User: The target is the Spo0E family sporulation regulatory protein-aspartic acid phosphatase from Senegalia massiliensis.

Target sequence: MFLNYKMKSLLIVEGVKMKINEKINIFRDELNYLISINANYYEIYKLSIYIDSLILEYYREIKKNKSS

Starting antibody Fv, numbered sequentially along each chain: VH: QVHLQQSGAELLRPGTSVKMSCKASGYSFTYYYIGWTKQRPGHGLEWIGDILSEIDSTNYNEKFKGKATLTADKSSSTAYMQFSSLTSEDSAIYYCARRGISKESRNRFDYWGQGTSVTVSS VL: DIILTQDELSNPVTSGESVSISCRSSKSLVNSNGNNLLNWFLQRPGQSPQLLIYLASNRDSGVSDRFSGSGSGTDFTLEISRVKAEDVGVYYCQQALQGTPTFGGGTKLEIK

Folding the sequences together gives this model.
Amino acid sequence: MFLNYKMKSLLIVEGVKMKINEKINIFRDELNYLISINANYYEIYKLSIYIDSLILEYYREIKKNKSS
Amino acid sequence: QVHLQQSGAELLRPGTSVKMSCKASGYSFTYYYIGWTKQRPGHGLEWIGDILSEIDSTNYNEKFKGKATLTADKSSSTAYMQFSSLTSEDSAIYYCARRGISKESRNRFDYWGQGTSVTVSS
Amino acid sequence: DIILTQDELSNPVTSGESVSISCRSSKSLVNSNGNNLLNWFLQRPGQSPQLLIYLASNRDSGVSDRFSGSGSGTDFTLEISRVKAEDVGVYYCQQALQGTPTFGGGTKLEIK
């Protein structure tokens, strides 16, 4: 899980980053919670994939806004 | 205004199944868990499981694995619970309740539906 | 795993009095952040449960300041001051430390 180190490299950008970043932070906290209680592996896996998809969406939004 | 509306009372025969619903309004449905509890007279409250529809994440009480199936429909903001192989022990009031995913809301079921009464005839 | 034990109230309470409801946990409810993951609910006759207190001591929005939660670790108390008829019902404590939330057996409050 490399979500925290990747998020640290994505500092403040734009208002779109604020909303997507809020999602990433909220679900990262949920992931850490599920791990701490030894939740079902598949639920942890699904959540980690979802967070990765949010991070990719964040990168796409940053690229789109820079080219405008 | 947050509101959870549950489906109506059910009278069922042993060995059949039932699917009850919990329709949510007044908030962003996909970012909150919907949890389900069972209450039999004299037995208090028992957590069955919950679902987070944004990612189809489910958590089940081990006691209810294989018995309960939780699903959700994001487009209608509705959570469902299906019980299989009904027995008289399944006669109870079933509640849905929401809980959040943030640190501040994860640990509380702050809004509850009105309950669905299930009676399994013997 | 986590068992919550609630004592019965020995007698109906006189309106206007204060009452304490206890909840004891078989395991400490303190998480890694130092929070006590214990909630209190009231279920009035014929109604669904209502959240009163979360994180042991925080009142939920709209809950009367007559309700006060305290305690830490394994021992928790709900205080109800100036008990009114509307407070009649069953009070449940609930833990959220483990992935499977569990409820206490309930404490019935009656007014004579």
């Amino acid at each position: 899980m490399f979500l925290n180190y990747k998020m640290k490299s994505l500092l403040i950008v734009e208002g779109v980053k604020m909303k997507i970043n809020e999602k990433i932070n909220i679900f990262r906290d949920e992931l850490n919670y599920l791990i701490s209680i030894n939740a079902n592996y598949y639920e942890i896996y699904k959540l980690s994939i979802y967070i990765d998809s949010l991070i990719l969406e964040y990168y796409r939004e940053i690229k789109k806004n820079k080219s405008s | 205004q947050v509101h959870l509306q549950q489906s109506g009372a059910e009278l069922l025969r042993p060995g059949t199944s039932v699917k009850m619903s919990c329709k949510a309004s007044g908030y962003s449905f996909t970012y909150y868990y919907i949890g389900w509890t069972k209450q039999r007279p004299g037995h208090g409250l028992e957590w069955i499981g919950d679902i987070l529809s944004e990612i189809d994440s489910t958590n089940y009480n081990e006691k209810f694995k294989g018995k309960a199936t939780l699903t959700a429909d994001k487009s209608s903001s509705t959570a469902y619970m299906q019980f299989s192989s009904l027995t008289s022990e399944d006669s109870a009031i079933y509640y849905c309740a929401r809980r959040g995913i943030s640190k501040e809301s994860r640990n509380r079921f702050d809004y509850w539906g009105q309950g669905t009464s299930v009676t399994v005839s013997s | 795993d986590i068992i919550l034990t609630q004592d019965e109230l020995s007698n109906p309470v006189t309106s206007g009095e204060s009452v304490s409801i206890s909840c004891r946990s078989s395991k400490s409810l303190v998480n890694s952040n130092g929070n006590n993951l214990l909630n209190w609910f009231l279920q009035r006759p014929g109604q669904s449960p209502q959240l009163l207190i979360y994180l042991a001591s925080n009142r939920d929005s709209g809950v009367s300041d007559r309700f006060s939660g305290s305690g830490s670790g394994t021992d928790f108390t709900l205080e109800i001051s100036r008990v009114k008829a509307e407070d009649v019902g069953v009070y449940y404590c609930q833990q959220a430390l483990q992935g499977t939330p569990t409820f206490g057996g309930g404490t019935k409050l009656e007014i004579k």

Expert: Every structure and binding effect here is computed, not measured.

User: What does heavy R108Y + light Q98G do?

Expert: The starting design has no reliable pose, so the old contacts are unknown. The mutant ranks better and becomes the incumbent. Light Gly98 forms a backbone-to-backbone hydrogen bond with target Ile37, while heavy Tyr108 makes no stable contact. Glycine may let CDR-L3 approach closely, though neither mutation is tested alone.

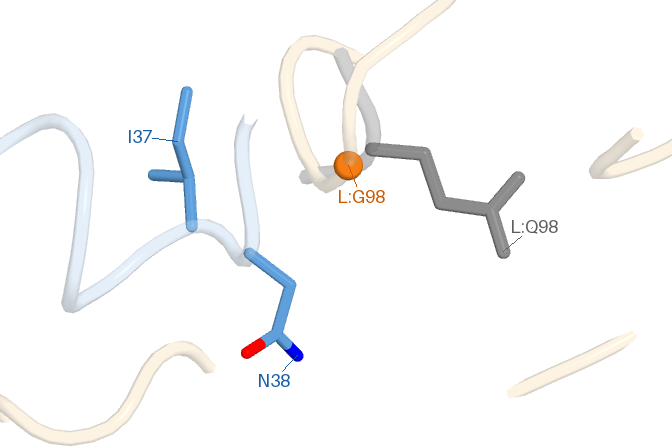
Light Q98G near target Ile37 and Asn38, with the old binder overlaid on the new pose (old side chain gray, new orange, target blue). Here and below, any dashes link polar atoms that lie close in one sampled model; the text counts only contacts that most of the models share.

User: And heavy N59Y + D110N?

Expert: Heavy Asn59 hydrogen-bonds to target Asn40 and Glu43 and lies against the latter; heavy Asp110 has no consistent contact. The result is a predicted loss, with no dependable pose. Tyrosine may be too bulky for this polar spot.

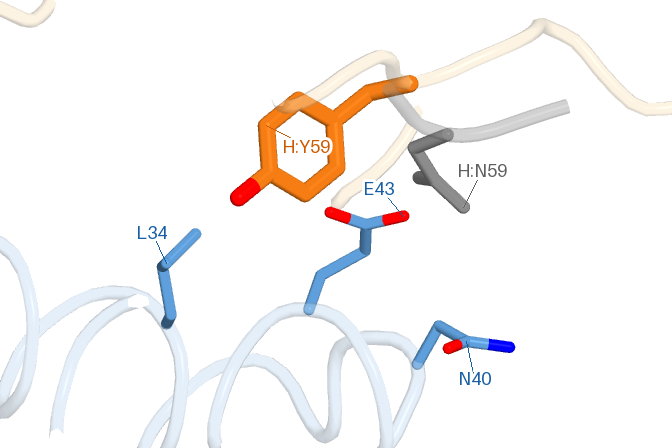
Heavy N59Y with target Leu34, Asn40 and Glu43.

User: What about heavy S28A + light N33F?

Expert: Heavy Ser28 grazes target Val13, and light Asn33 grazes target Ser36. The ranking hardly moves, so the incumbent stays. The alanine brushes target Ile12, and the phenylalanine rests on target Asn32 and Ser36. Both positions seem peripheral.

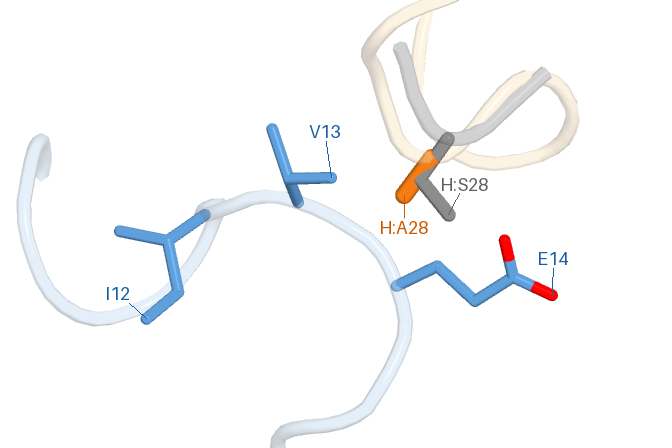
Heavy S28A with target Ile12, Val13 and Glu14.

User: How does heavy Y33Q + light L37F fare?

Expert: Heavy Tyr33 packs against and hydrogen-bonds to target Glu30; light Leu37 just reaches target Ile37. The calculation strongly disfavors the pair, and no reliable pose emerges. Glutamine can hydrogen-bond but lacks the ring's broad surface; alternatively, phenylalanine may crowd the light-chain side.

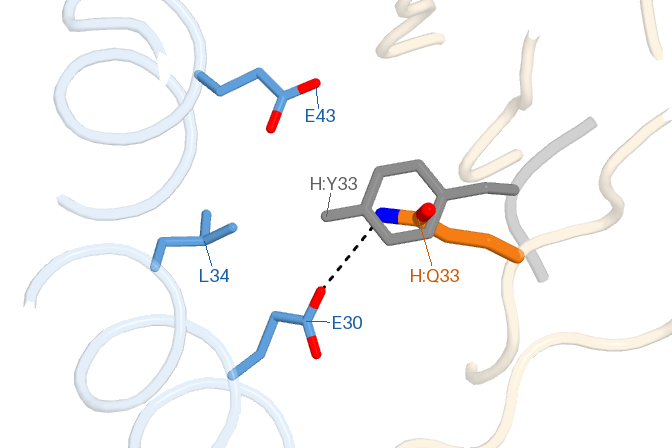
Heavy Y33Q with target Glu30, Leu34 and Glu43.

User: What happens with heavy E104K + N107P?

Expert: Heavy Glu104 skims target Asn4 and Tyr5, while heavy Asn107 packs and hydrogen-bonds with target Tyr33. A predicted gain makes this the incumbent. Pro107 keeps the packing, Lys104 finds no lasting contact, and heavy Tyr31 loses its hydrogen bond to target Lys23. The contacts don't explain the gain; proline may stiffen CDR-H3, or the charge reversal may suit nearby target acids.

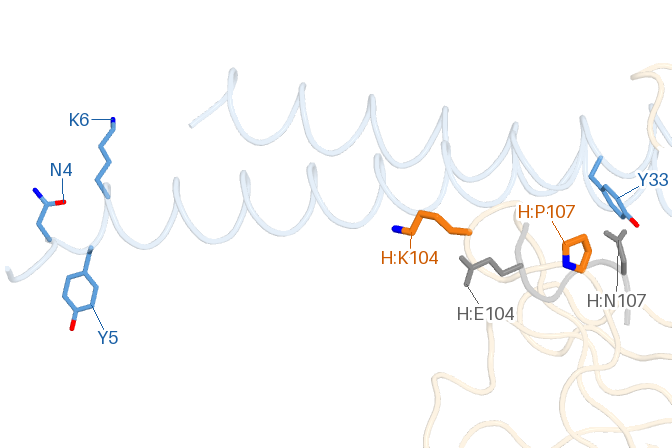
Heavy N107P + E104K with target Asn4, Tyr5, Lys6 and Tyr33.

User: And heavy I101L + light D60F?

Expert: Heavy Ile101 sits on target Ile26, Phe27 and Glu30; light Asp60 has no regular contact. The mutant ranks about level and is not kept. Leu101 retains Phe27 and Glu30, and light Phe60 stays unengaged. Heavy Ser102 gains hydrogen bonds to target Asp29's backbone and Glu30, plus packing on target Tyr33, perhaps offsetting the lost Ile26 contact.

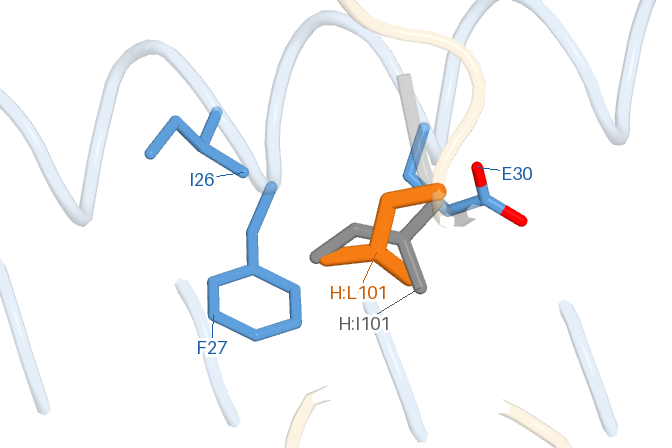
Heavy I101L with target Ile26, Phe27 and Glu30.

User: What of heavy E54D + I101F?

Expert: Heavy Glu54 forms a salt bridge with target Lys23, packs against Phe27 and Tyr50, and hydrogen-bonds to Tyr50. Heavy Ile101 covers target Ile26, Phe27 and Glu30. This mutant is predicted to bind more weakly. Asp54 keeps the polar bonds but misses Phe27, and Phe101 holds only Ile26. The pose shifts, breaking heavy Tyr33's bond to target Glu30. Despite new contacts elsewhere, the shorter acid or larger ring probably fits poorly.

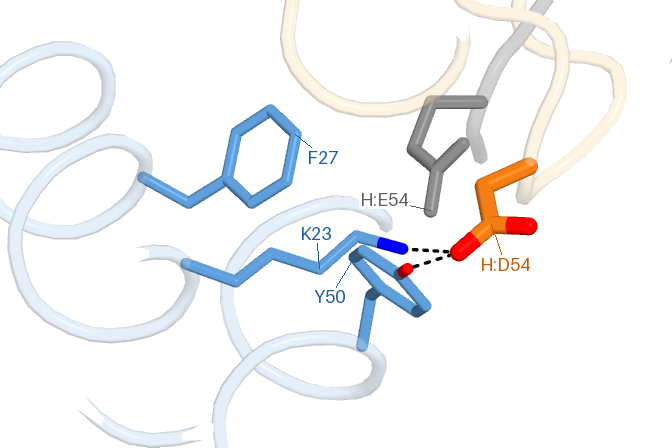
Heavy E54D with target Lys23, Phe27 and Tyr50.

User: And heavy I101F + light L97F?

Expert: Heavy Ile101 has those same three partners, and light Leu97 leans on target Ile37. The predicted loss is large. Phe101 again misses target Phe27. Light Phe97 still meets target Ile37, but light Leu37 and Gly98 lose their hold on it. The rings may be too big for close approach.

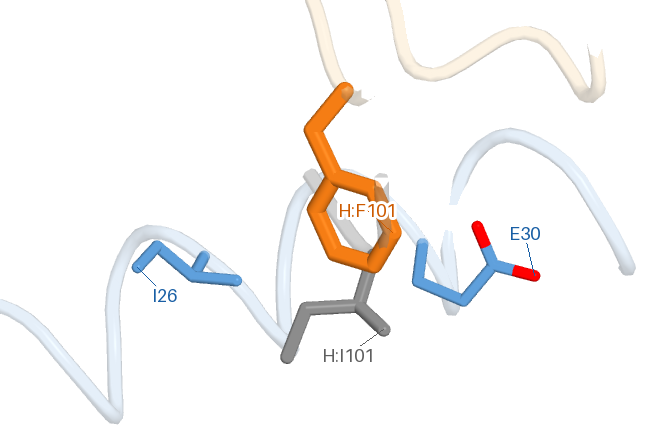
Heavy I101F with target Ile26 and Glu30, the old binder overlaid on the new pose.

User: How about heavy E54T + light L37R?

Expert: Heavy Glu54 engages target Lys23, Phe27 and Tyr50, and light Leu37 packs against target Ile37. The mutant ranks lower. Thr54 keeps the aromatic contacts without the polar bonds, and light Arg37 only brushes target Tyr33. The pose moves, taking light Leu97 off target Ile37 too. A charged side chain plausibly suits that hydrophobic spot badly, though threonine may contribute.

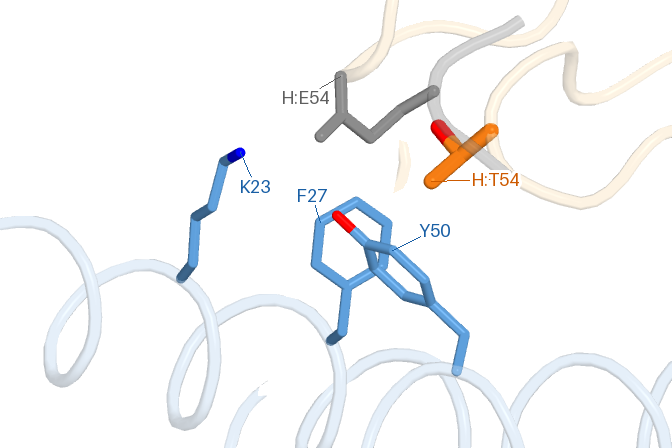
Heavy E54T with target Lys23, Phe27 and Tyr50.

User: What does heavy I101L + K104V do?

Expert: Heavy Ile101 contacts target Ile26, Phe27 and Glu30, while heavy Lys104 has no steady partner. The calculation favors this mutant, which becomes the incumbent. Leu101 keeps all three contacts, Val104 packs against target Ile26, and heavy Ser102 gains the contacts seen earlier with leucine. Since I101L was neutral alongside light D60F, valine's hydrophobic contact may make the difference, although it is never tested alone.

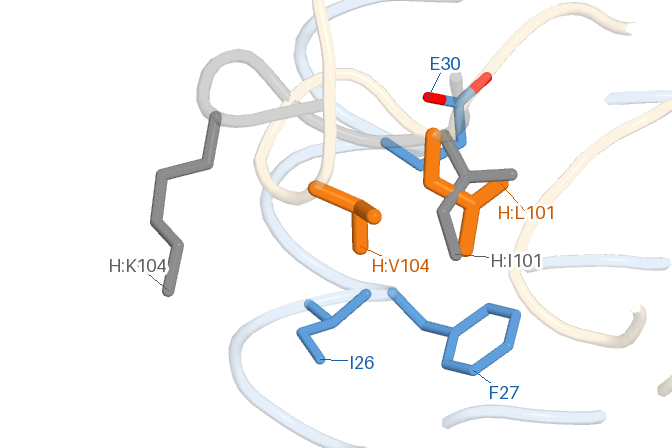
Heavy I101L + K104V with target Ile26, Phe27 and Glu30.

User: And heavy I55Q + K103N?

Expert: Heavy Ile55 rests on target Leu47 and Tyr50, and heavy Lys103 on target Ile26 and Asp29. The mutant ranks far worse. Gln55 keeps its packing and hydrogen-bonds to target Lys46's backbone; Asn103 hydrogen-bonds to Asp29 but leaves Ile26. Heavy Tyr33 stops packing on target Glu30. New hydrogen bonds apparently cannot replace hydrophobic coverage or a positive charge near Asp29.

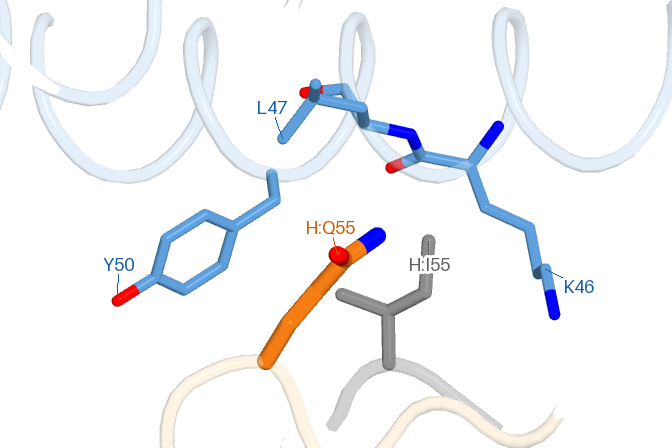
Heavy I55Q with target Lys46, Leu47 and Tyr50.

User: What about light S32I + N33S?

Expert: Light Ser32 hydrogen-bonds twice to target Ser36's backbone, and light Asn33 grazes that residue. The prediction is essentially unchanged, leaving the incumbent in place. Light Ile32 packs against Ser36, and light Ser33 makes glancing contact. Packing seems an adequate substitute here.

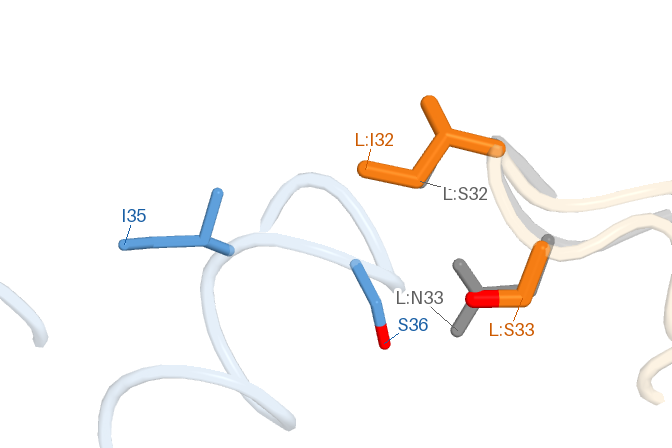
Light S32I + N33S with target Ile35 and Ser36.

User: How does heavy L52I + N59E fare?

Expert: Heavy Leu52 brushes target Phe27; heavy Asn59 hydrogen-bonds to target Asn40 and lies against Glu43. The pair is disfavored by the calculation. Ile52 has no stable contact. Glu59 keeps the Asn40 bond but puts negative charge beside Glu43, and heavy Arg99 switches its salt bridge from target Glu30 to Glu43. Repulsion is a plausible cause.

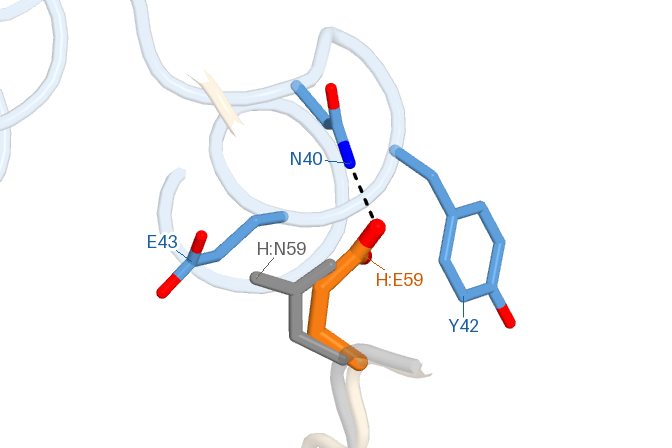
Heavy N59E with target Asn40, Tyr42 and Glu43, the old binder overlaid on the new pose.

User: And heavy S102T + light A96T?

Expert: Heavy Ser102 hydrogen-bonds to target Asp29's backbone and Glu30, and packs against target Tyr33. Light Ala96 skims target Ile37. With no clear predicted gain or loss, the incumbent stands. Thr102 trades the Asp29 bond for packing and keeps the rest, while light Thr96 remains marginal. Both sites appear to tolerate threonine.

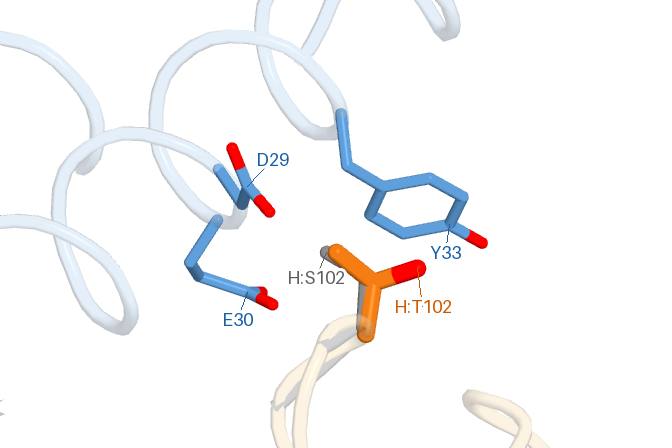
Heavy S102T with target Asp29, Glu30 and Tyr33.

User: What happens with light L97F + G98S?

Expert: Light Leu97 packs against target Ile37, and light Gly98 bonds to its backbone. This mutant ranks worse. Both replacements merely graze Ile37, the backbone bond disappears, and light Ser32 loses its bonds to target Ser36. Added bulk probably holds CDR-L3 away.

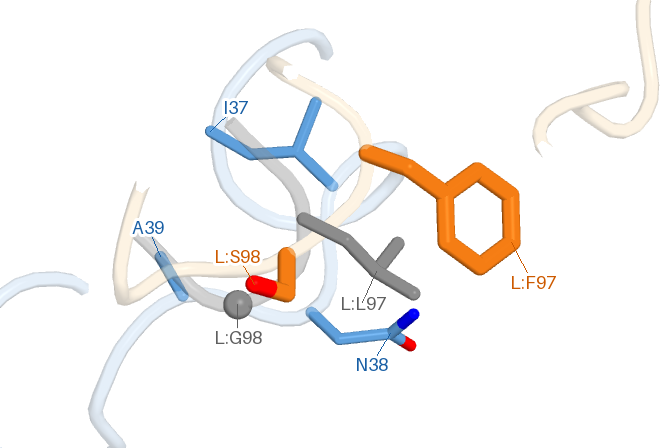
Light G98S + L97F with target Ile37, Asn38 and Ala39.

User: And heavy E54M + light N33H?

Expert: Heavy Glu54 bridges to target Lys23 and contacts Phe27 and Tyr50; light Asn33 brushes target Ser36. The ranking is about the same, so the incumbent remains. Met54 packs against all three partners, while light His33 stays marginal and light Ser32 loses its Ser36 bonds. The salt bridge looks replaceable. Length may matter more, as the shorter aspartate and threonine both appear in lower-ranked pairs.

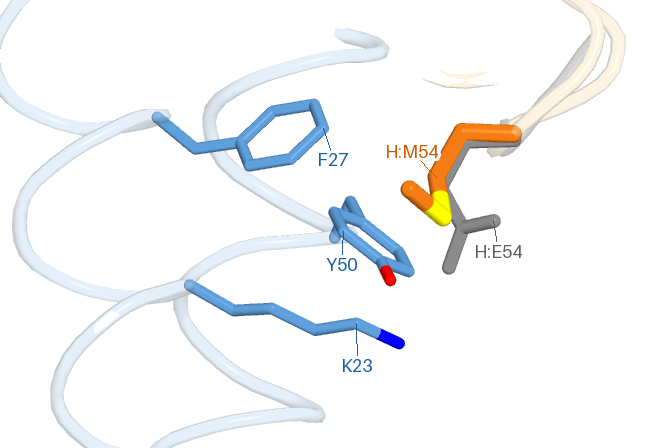
Heavy E54M with target Lys23, Phe27 and Tyr50.

User: Which design is best overall?

Expert: The one carrying heavy I101L + E104V + N107P + R108Y + light Q98G. It ranks far better than the start, with moderate confidence in its predicted interface.

Its sequence: VH: QVHLQQSGAELLRPGTSVKMSCKASGYSFTYYYIGWTKQRPGHGLEWIGDILSEIDSTNYNEKFKGKATLTADKSSSTAYMQFSSLTSEDSAIYYCARRGLSKVSRPYFDYWGQGTSVTVSS VL: DIILTQDELSNPVTSGESVSISCRSSKSLVNSNGNNLLNWFLQRPGQSPQLLIYLASNRDSGVSDRFSGSGSGTDFTLEISRVKAEDVGVYYCQQALGGTPTFGGGTKLEIK

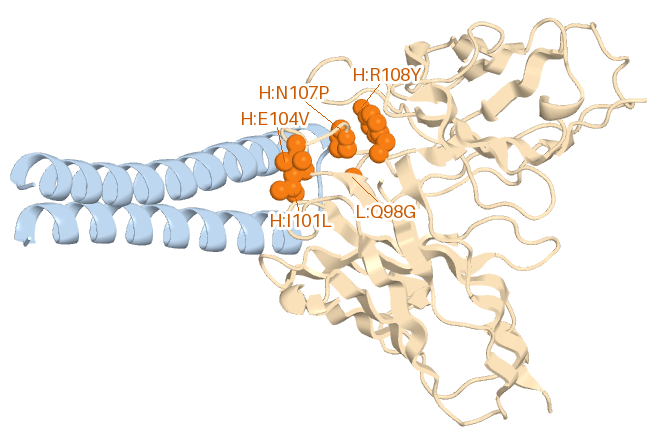
The final complex, target pale blue and binder pale orange, with side chains changed from the start as orange spheres.

User: What does this target want from a binder?

Expert: Mutations come in pairs, so individual preferences are inferences. The predictions favor aliphatic side chains on the target's hydrophobic patches: heavy Leu101 and Val104 at Ile26 and Phe27, heavy Ile55 at Leu47 and Tyr50, and light Leu37 and Leu97 at Ile37, where light Gly98 allows a backbone bond.

They also favor heavy Tyr33 and Arg99 at target Glu30, heavy Lys103 near target Asp29, serine or threonine at heavy 102, and heavy Pro107 against target Tyr33. Heavy 54 suits a long side chain, glutamate or methionine, and heavy 59 a small, neutral, polar one. Light 32 and 33 are tolerant.

The calculations argue against phenylalanine at heavy 101 or light 97, bulk or charge facing target Ile37, another acid beside target Glu43, and trading hydrophobic coverage of Ile26 and Leu47 for hydrogen bonds.